# Shaping a minibinder against a PemK/MazF family toxin

The target is a type II toxin-antitoxin system PemK/MazF family toxin from Ferroplasma acidiphilum, and the binder is a 73-residue miniprotein.

Target sequence: MPESGDVILTRVRFADGSGSKIRPALVLFEELGNVVIAGITTNLRMKGIYISTSEGVPQDSVIKLNYIFTITNDTILKTVFRLSKEKRQLVLKELKEKLEMLDL

Starting binder: DDEYFNDEEKIGLKYQWKYMDRVDNNPDITISEFMEILKKTLSPEEYKKVKKGMKAFFKAVLGVSPEEEEELQ

Co-folded model of the target and the binder:
């Protein structure tokens, strides 16, 4: 079972039927078999939470908190590592700040 | 904590991570096409290691070879 803060590899299928790709993602939470994730990219010009190789990624990467979607547990292939407590708290803080925009 | 991947699998993980970045910029690129780019850009010694690493990675994660994975797409 995926845990909040796990960095995973998951299968994502392209809509045009050209195939499927394995993508890295951060598990935010799971509910009733639905796993909510944030995408991860190596494009360091993008805004987000940076993860360095010392933290467990094979290449410096960015967690995109504006690229959140839901997958099912059966598309999850493997956990790469779990974010530190400190980094998980940073993710939570930034998500809370984004959600406060609902109150504007 | 416990290692999720051995050293050879980590080589494959690194290059799979790079492949995923390429897909963001060119969604039509296949694993085979990416490996051909690596063959042209890496030394023969480095390419041999990467090819072995990718095979180990796909076996560990998917239970199939990179070639078999491409067929399943």
């Amino acid at each position: 079972m995926p845990e909040s803060g796990d960095v995973i590899l998951t299968r994502v299928r392209f809509a045009d039927g050209s195939g499927s790709k394995i993508r890295p993602a951060l598990v935010l939470f799971e509910e009733l078999g639905n796993v909510v994730i944030a995408g991860i990219t190596t494009n360091l010009r993008m805004k987000g939470i940076y993860i360095s190789t010392s933290e467990g990624v094979p290449q410096d990467s960015v967690i995109k908190l504006n690229y959140i979607f839901t997958i099912t547990n059966d598309t999850i292939l493997k956990t790469v590592f779990r974010l530190s407590k400190e980094k998980r708290q940073l993710v939570l803080k930034e998500l809370k700040e984004k959600l406060e925009m609902l109150d504007l | 904590d416990d290692e999720y991947f051995n050293d050879e699998e980590k080589i494959g993980l690194k290059y799979q991570w790079k492949y995923m970045d390429r897909v963001d910029n060119n969604p039509d690129i296949t694993i085979s096409e990416f490996m051909e780019i690596l063959k042209k850009t890496l030394s023969p010694e480095e390419y041999k290691k990467v090819k072995k690493g990718m095979k180990a990675f796909f076996k560990a994660v998917l239970g199939v070879s990179p070639e078999e994975e491409e067929e399943l797409q």

The site centers on the target's strand residues L9, I22, P24, L77 and V80, with V57 and P58 in a nearby loop and polar residues such as R11, R23 and T42 around them. The binder meets it with its N-terminal loop, helix 1, helix 3 and part of helix 4.

All structures and binding effects here are computed, not measured. Each round makes substitutions in the baseline, the best design so far, and is compared with it.

## Helices 1 and 3 beside the target's strands

Round 1. What happens with Y19→W and L62→A in the binder? Y19 only grazes the target's K21, while L62, in helix 3, rests against the target's I22 and L77.

Result: The design ranks worse. It has no reliable pose from which to read new contacts. Alanine may be too short for L62's hydrophobic spot, but the tryptophan could also contribute.

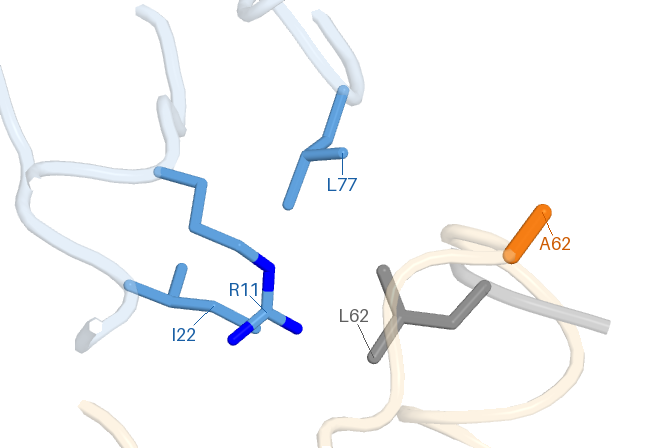
The binder's L62→A near the target's R11, I22 and L77, with the old side chain in gray, the new one in orange and target residues in blue. Only one of the repeated predictions is pictured each time, with dashes for its possible hydrogen bonds; the text follows the consensus of the predictions, so the two can differ.

Round 2. How does L62→A fare alongside Q16→R? The binder's Q16, in helix 1, brushes the target's I22, which L62 also contacts.

Result: Predicted binding is reduced, and the pose is again uncertain. Both substitutions could make the surroundings of I22 less hydrophobic, and their effects cannot be separated.

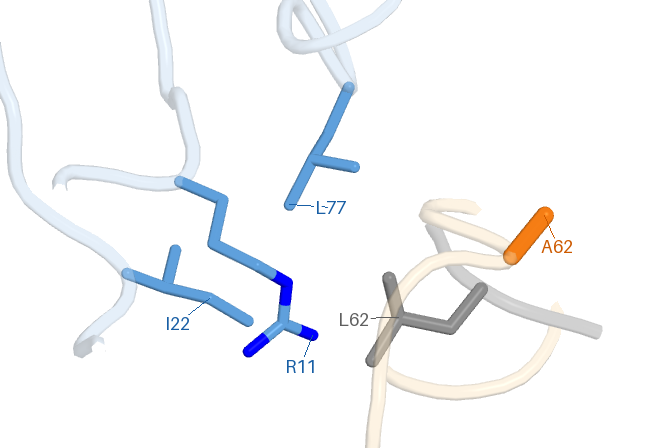
The binder's L62→A with the target's R11, I22 and L77.

## The N-terminal loop and the face of helix 1

Round 3. What do Y4→R and L13→I do together? The binder's Y4 lies against the target's T79, V80 and F81, with a backbone hydrogen bond to K78. The binder's L13 sits on the target's P58.

Result: This is a predicted loss, with no dependable pose. Arginine gives up an aromatic ring and isoleucine branches closer to the backbone, so either could disturb the fit.

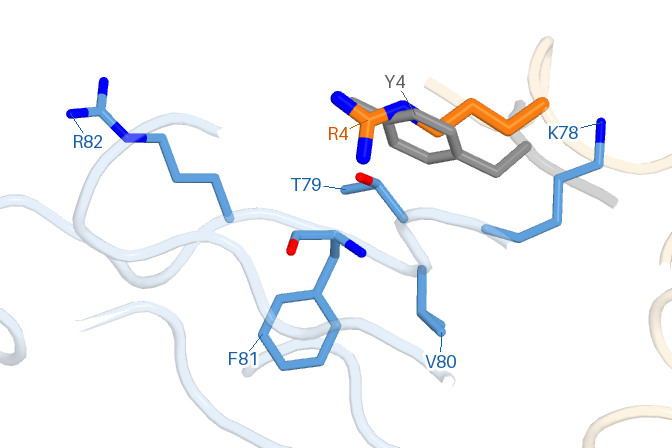
The binder's Y4→R beside the target's K78, T79, V80, F81 and R82.

Round 4. What about L13→A alone, which shortens the binder side chain resting on the target's P58?

Result: The design is predicted to bind more weakly. Its placement is uncertain, but a likely reason is that a methyl group cannot cover the proline ring as leucine does.

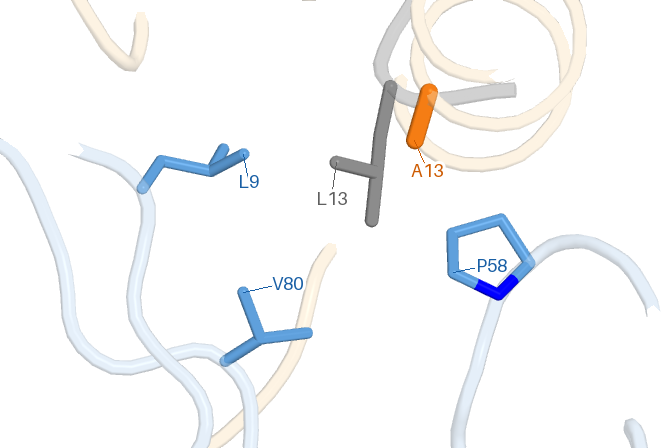
The binder's L13→A with the target's L9, P58 and V80.

Round 5. How does Q16→F change things, given the glutamine's faint contact with the target's I22?

Result: Predicted binding is improved, and F16 joins the baseline. The ring packs against I22, and the binder's M20 now also reaches the target's L9. A large nonpolar side chain seems to suit this hydrophobic surface better than a polar amide.

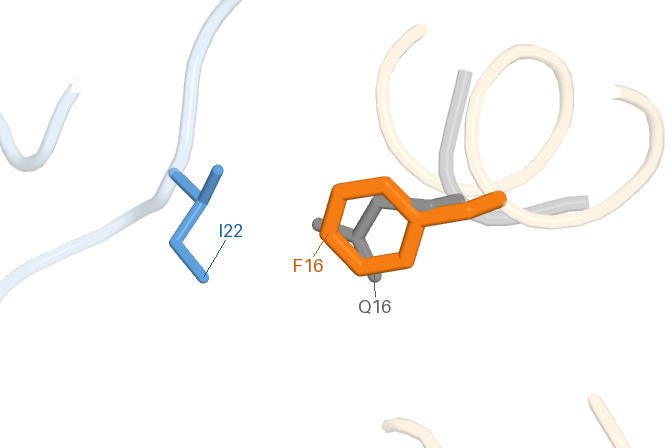
The binder's Q16→F next to the target's I22.

Round 6. What does L13→Q do, placing a polar side chain of similar size where the binder meets the target's P58?

Result: The predicted loss is large, and no trustworthy pose emerges. A proline ring offers an amide no hydrogen-bonding partner. Together with the alanine result, this suggests that position 13 needs both bulk and nonpolar character.

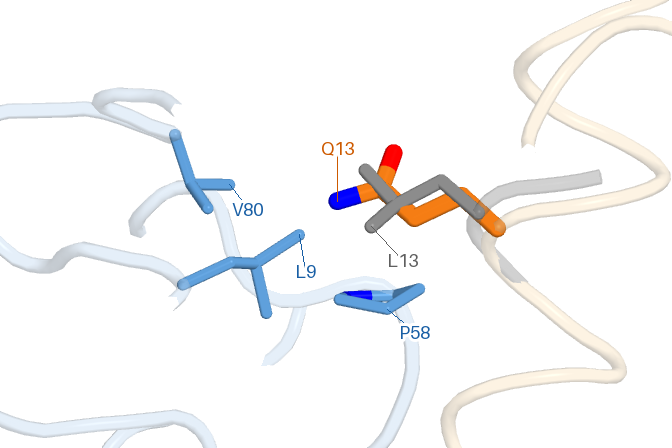
The binder's L13→Q with the target's L9, P58 and V80.

Round 7. What follows from Y4→V, F5→M and F57→Y? The binder's Y4 and F5 together cover the target's strand from K78 to F81, and its F57, in helix 3, contacts the target's L9.

Result: The design ranks worse. Y57 still meets L9, but neither V4 nor M5 holds a stable contact. The binder's W17 leaves the target's V80 and gains L9, and its E69 reaches I22. Losing the loop's broad aromatic surfaces is a plausible cause, though no substitution is isolated.

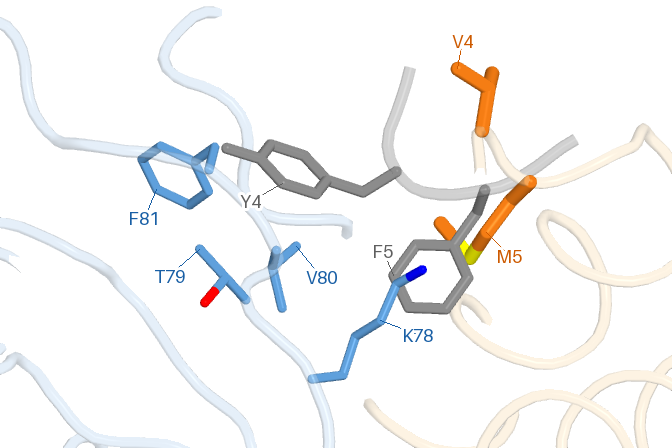
The binder's Y4→V and F5→M beside the target's K78, T79, V80 and F81.

Round 8. What is the effect of K14→L with F57→I? The binder's K14 just skims the target's P58, and F57 lies against the target's L9.

Result: The pair is a predicted gain, and both are carried forward. L14 packs on P58. I57 has no lasting target contact, but the binder's F16 and W17 pick up L9. The binder's D21 gains a salt bridge to the target's R23, while its D24 loses a hydrogen bond to the target's T41. Extra nonpolar cover on the proline may help, as may repacking around L9.

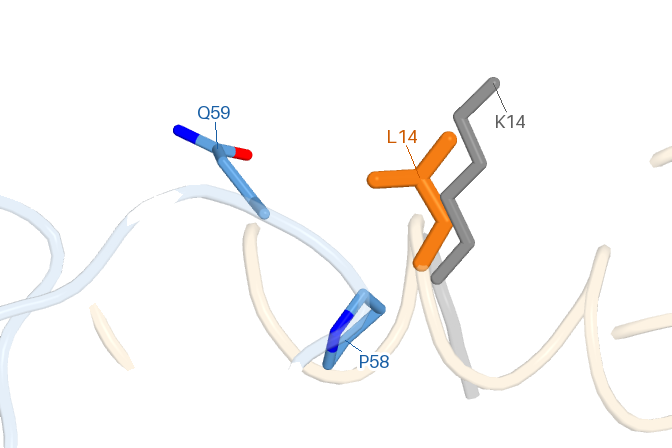
The binder's K14→L near the target's P58 and Q59.

Round 9. What comes of D2→N and K55→E, when neither binder residue has a persistent contact with the target?

Result: The design is predicted to bind more tightly and becomes the baseline. N2 lies against the target's G56 and hydrogen-bonds to the backbone of G56 and V80. The binder's D1 adds backbone hydrogen bonds with the target's T53 and S54, while its D21 stops packing on the target's T41. E55 remains out of contact. Unlike aspartate, asparagine can donate hydrogen bonds, which may anchor the terminus, but a contribution from E55 cannot be excluded.

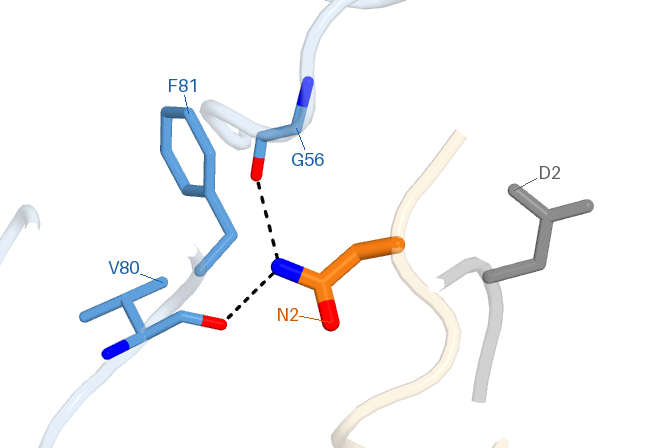
The binder's D2→N by the target's G56, V80 and F81, with the old binder laid onto the new pose.

## The polar edge of the site and helix 3

Round 10. What happens when D21→K reverses a charge in helix 1? The binder's D21 forms a salt bridge with the target's R23, packs against T42 and hydrogen-bonds to that threonine's side chain and backbone.

Result: Predicted binding is greatly reduced. K21 keeps only the packing on T42. The binder's D1 also loses its backbone bonds, and its W17 leaves the target's L9. Lysine probably suffers from facing a positive arginine and from being unable to accept hydrogen bonds as a carboxylate does.

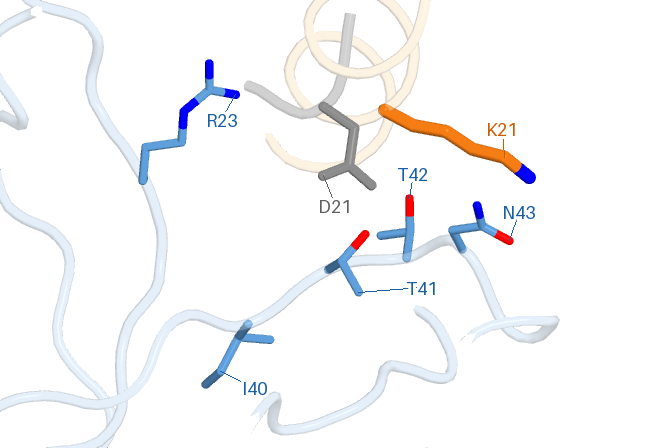
The binder's D21→K among the target's R23, I40, T41, T42 and N43.

Round 11. How do L62→A and V64→T fare? The binder's L62 still contacts the target's I22 and L77, while V64, in the following loop, has no regular contact.

Result: The design ranks worse. A62 only grazes the target's R11, I22 and L77, and T64 brushes R11. The binder's D24 and L72 gain hydrogen bonds to the target's T41 and S20, respectively, but its D1 and N2 lose bonds to T53, S54 and G56. Thinner packing at position 62 may outweigh the additions.

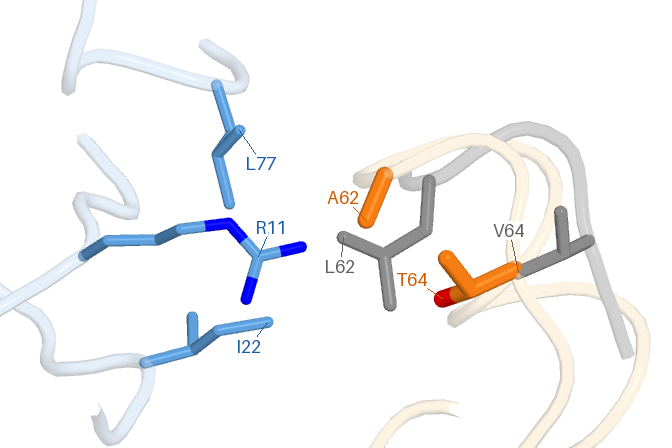
The binder's L62→A and V64→T with the target's R11, I22 and L77.

Round 12. What if L62→A, at the contact with the target's I22 and L77, comes with Y19→F? The binder's Y19 has no steady partner on the target in this baseline.

Result: A weaker interaction is predicted. F19 stays clear of the target, and A62 barely reaches R11 and L77. The salt bridge from the binder's D21 to the target's R23 is among the other contacts lost. Since Y19→F removes only a hydroxyl, the shortened leucine is the likelier cause.

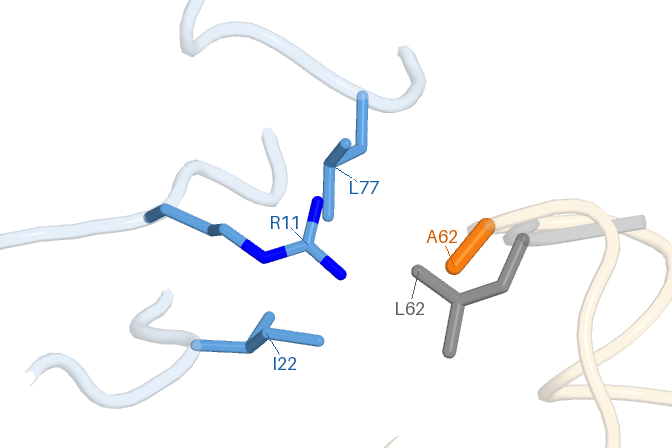
The binder's L62→A near the target's R11, I22 and L77.

Round 13. What do D21→K, P44→G and F58→Y do together? The binder's D21 engages the target's R23 and T42, while its P44 and F58, both in helix 3, make no stable target contact.

Result: The design ranks far worse. K21 scarcely touches T42, and G44 and Y58 stay off the target. The binder's K18 loses its hydrogen bond to the target's Q59, and D1 loses its backbone bonds. D21→K alone gives a large predicted loss, so it could account for this one.

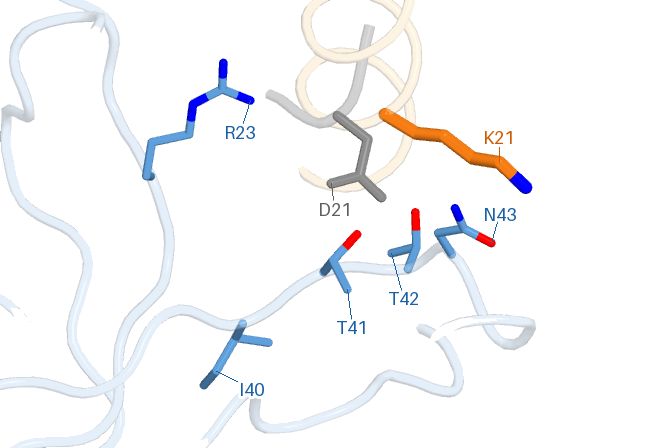
The binder's D21→K with the target's R23, I40, T41, T42 and N43.

Round 14. What is the effect of T41→E, I57→F and A60→N in the binder? Its T41, in helix 2, and I57 have no consistent target contact, and A60 lightly touches the target's K78.

Result: The design is predicted to bind much more weakly. F57 regains the target's L9, while E41 and N60 hold no contact. The binder's K18 and D21 add contacts with the target's Q59 and T41, but its D1 and N2 lose hydrogen bonds. These changes do not clearly explain so large a loss. Asparagine's low helix propensity could play a part.

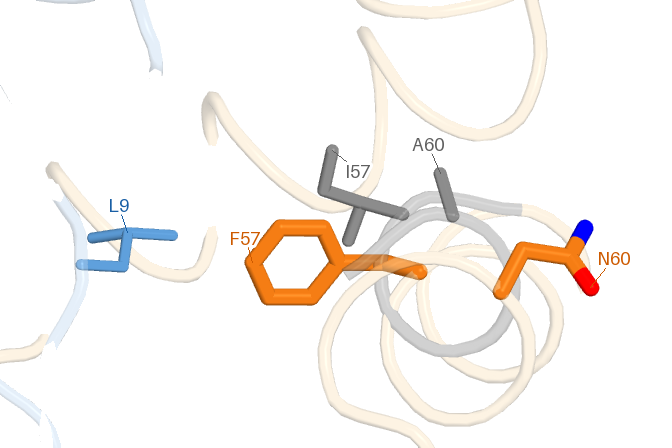
The binder's I57→F and A60→N, with the target's L9.

Round 15. What happens with R22→L, V23→T and Y47→F? The binder's V23 packs against the target's F14 and K21, whereas its R22 and Y47 have no lasting contact.

Result: The design ranks better, and all three substitutions enter the baseline. L22 and F47 remain off the target, and T23 only brushes the target's K21 and R23. The binder's D21 gains a hydrogen bond to the target's T41, while its D24 and P27 lose packing on R23 and F14, respectively. The contacts offer no clear explanation, and the effect may be indirect.

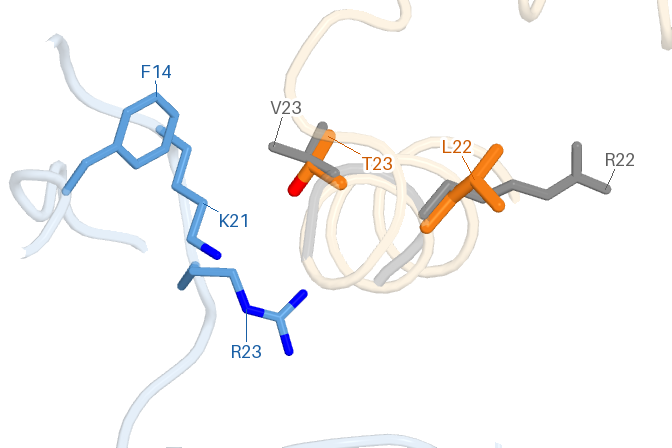
The binder's V23→T and R22→L near the target's F14, K21 and R23.

Round 16. How do P44→G, E46→K and L62→A affect helix 3? Of these binder residues, only L62 steadily touches the target, at I22 and L77.

Result: The outcome is a predicted loss. G44 and K46 make no stable contact, and A62 merely skims the target's R11. Every design containing L62→A ranks below its baseline, which points to the missing hydrophobic contact, although this substitution is never tested alone.

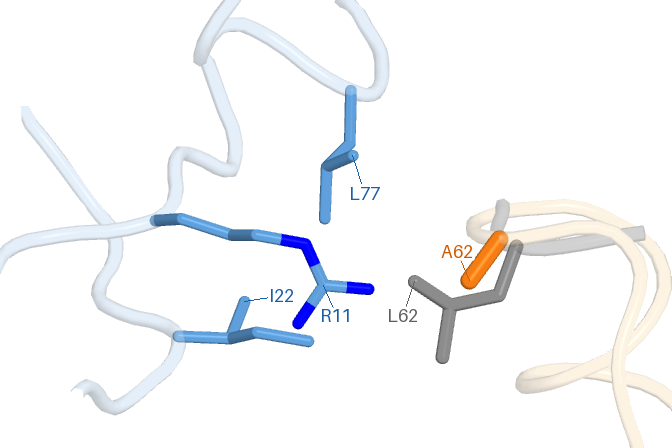
The binder's L62→A beside the target's R11, I22 and L77.

Round 17. What does Y19→F do in combination with D21→K? The binder's Y19 is off the target, while D21 now pairs with the target's R23 and both packs against and hydrogen-bonds to T41 and T42.

Result: Predicted binding falls sharply. F19 makes no contact, and K21 keeps packing and a backbone hydrogen bond at T42 but loses R23 and T41. The binder's W17 trades the target's V80 for T42 and Q59, and its N2 and K18 lose hydrogen bonds. The charge reversal probably unsettles helix 1.

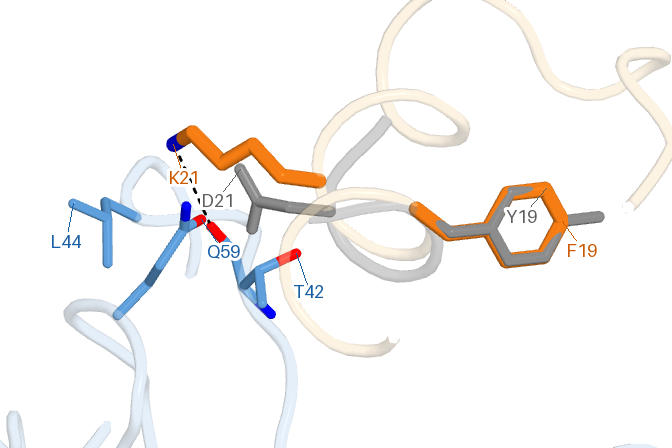
The binder's D21→K and Y19→F with the target's T42, L44 and Q59, the old binder laid onto the new pose.

Round 18. What does D21→K do by itself in this baseline, where the aspartate contacts the target's R23, T41 and T42?

Result: The design ranks far worse. K21 retains only packing on T42. The binder's W17 again trades the target's V80 for T42, while its K18 loses Q59 and its M20 loses L9. Lysine alone is enough for the large predicted loss, apparently by disrupting both the polar network and the packing nearby.

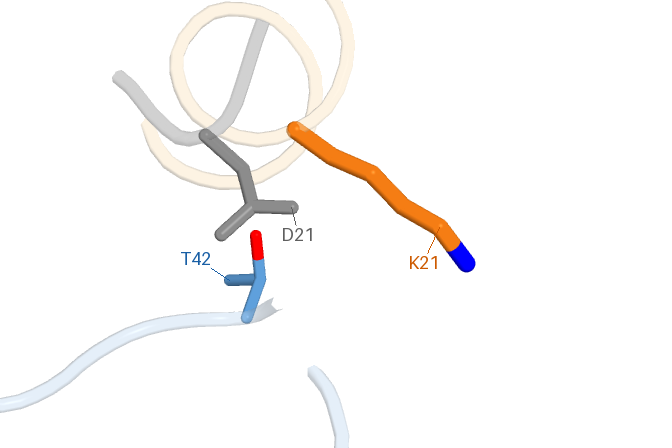
The binder's D21→K by the target's T42, with the old binder laid onto the new pose.

## The interface as a whole

The best design comes from round 15 and carries D2→N, K14→L, Q16→F, R22→L, V23→T, Y47→F, K55→E and F57→I. It ranks far better than the starting binder, and its interface is predicted with confidence.

Final binder: DNEYFNDEEKIGLLYFWKYMDLTDNNPDITISEFMEILKKTLSPEEFKKVKKGMEAIFKAVLGVSPEEEEELQ

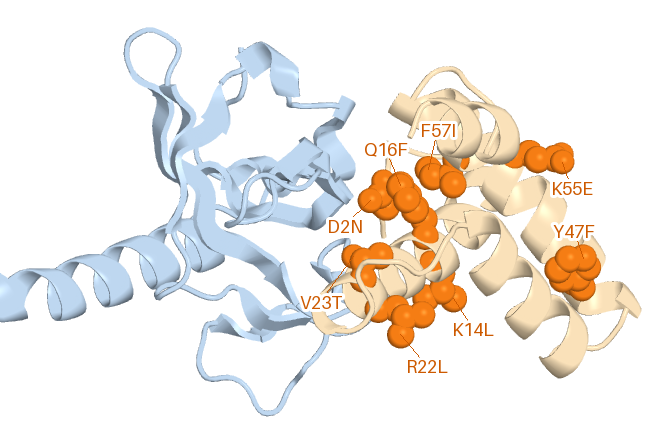
The whole final complex, with the target in pale blue, the binder in pale orange and side chains that differ from the start as orange spheres.

## What this target wants from a binder

The predictions favor a broad nonpolar face on the binder's helix 1. Leucine at 13 covers the target's P58, and phenylalanine at 16 covers its L9 and I22, both supported by single substitutions. Leucine at 14 adds to the P58 contact, though it arrives together with I57. The binder's W17 and M20 sit centrally, over the target's L9 and P24, but are never varied.

At the polar edge, the predictions favor aspartate at binder position 21, facing the target's R23, T41 and T42. The binder's K18, D24 and E69 supply further polar contacts whose individual worth is untested.

Combined substitutions suggest keeping aromatic rings at binder positions 4 and 5 against the target's K78 to F81, a hydrogen-bond donor such as asparagine at 2, and a full-sized hydrophobic side chain at 62 against the target's I22 and L77.

The predictions argue most strongly against lysine at binder position 21 and glutamine at 13. Alanine at 13 is also disfavored, as, with less certainty, are alanine at 62 and the loss of the N-terminal loop's aromatic rings.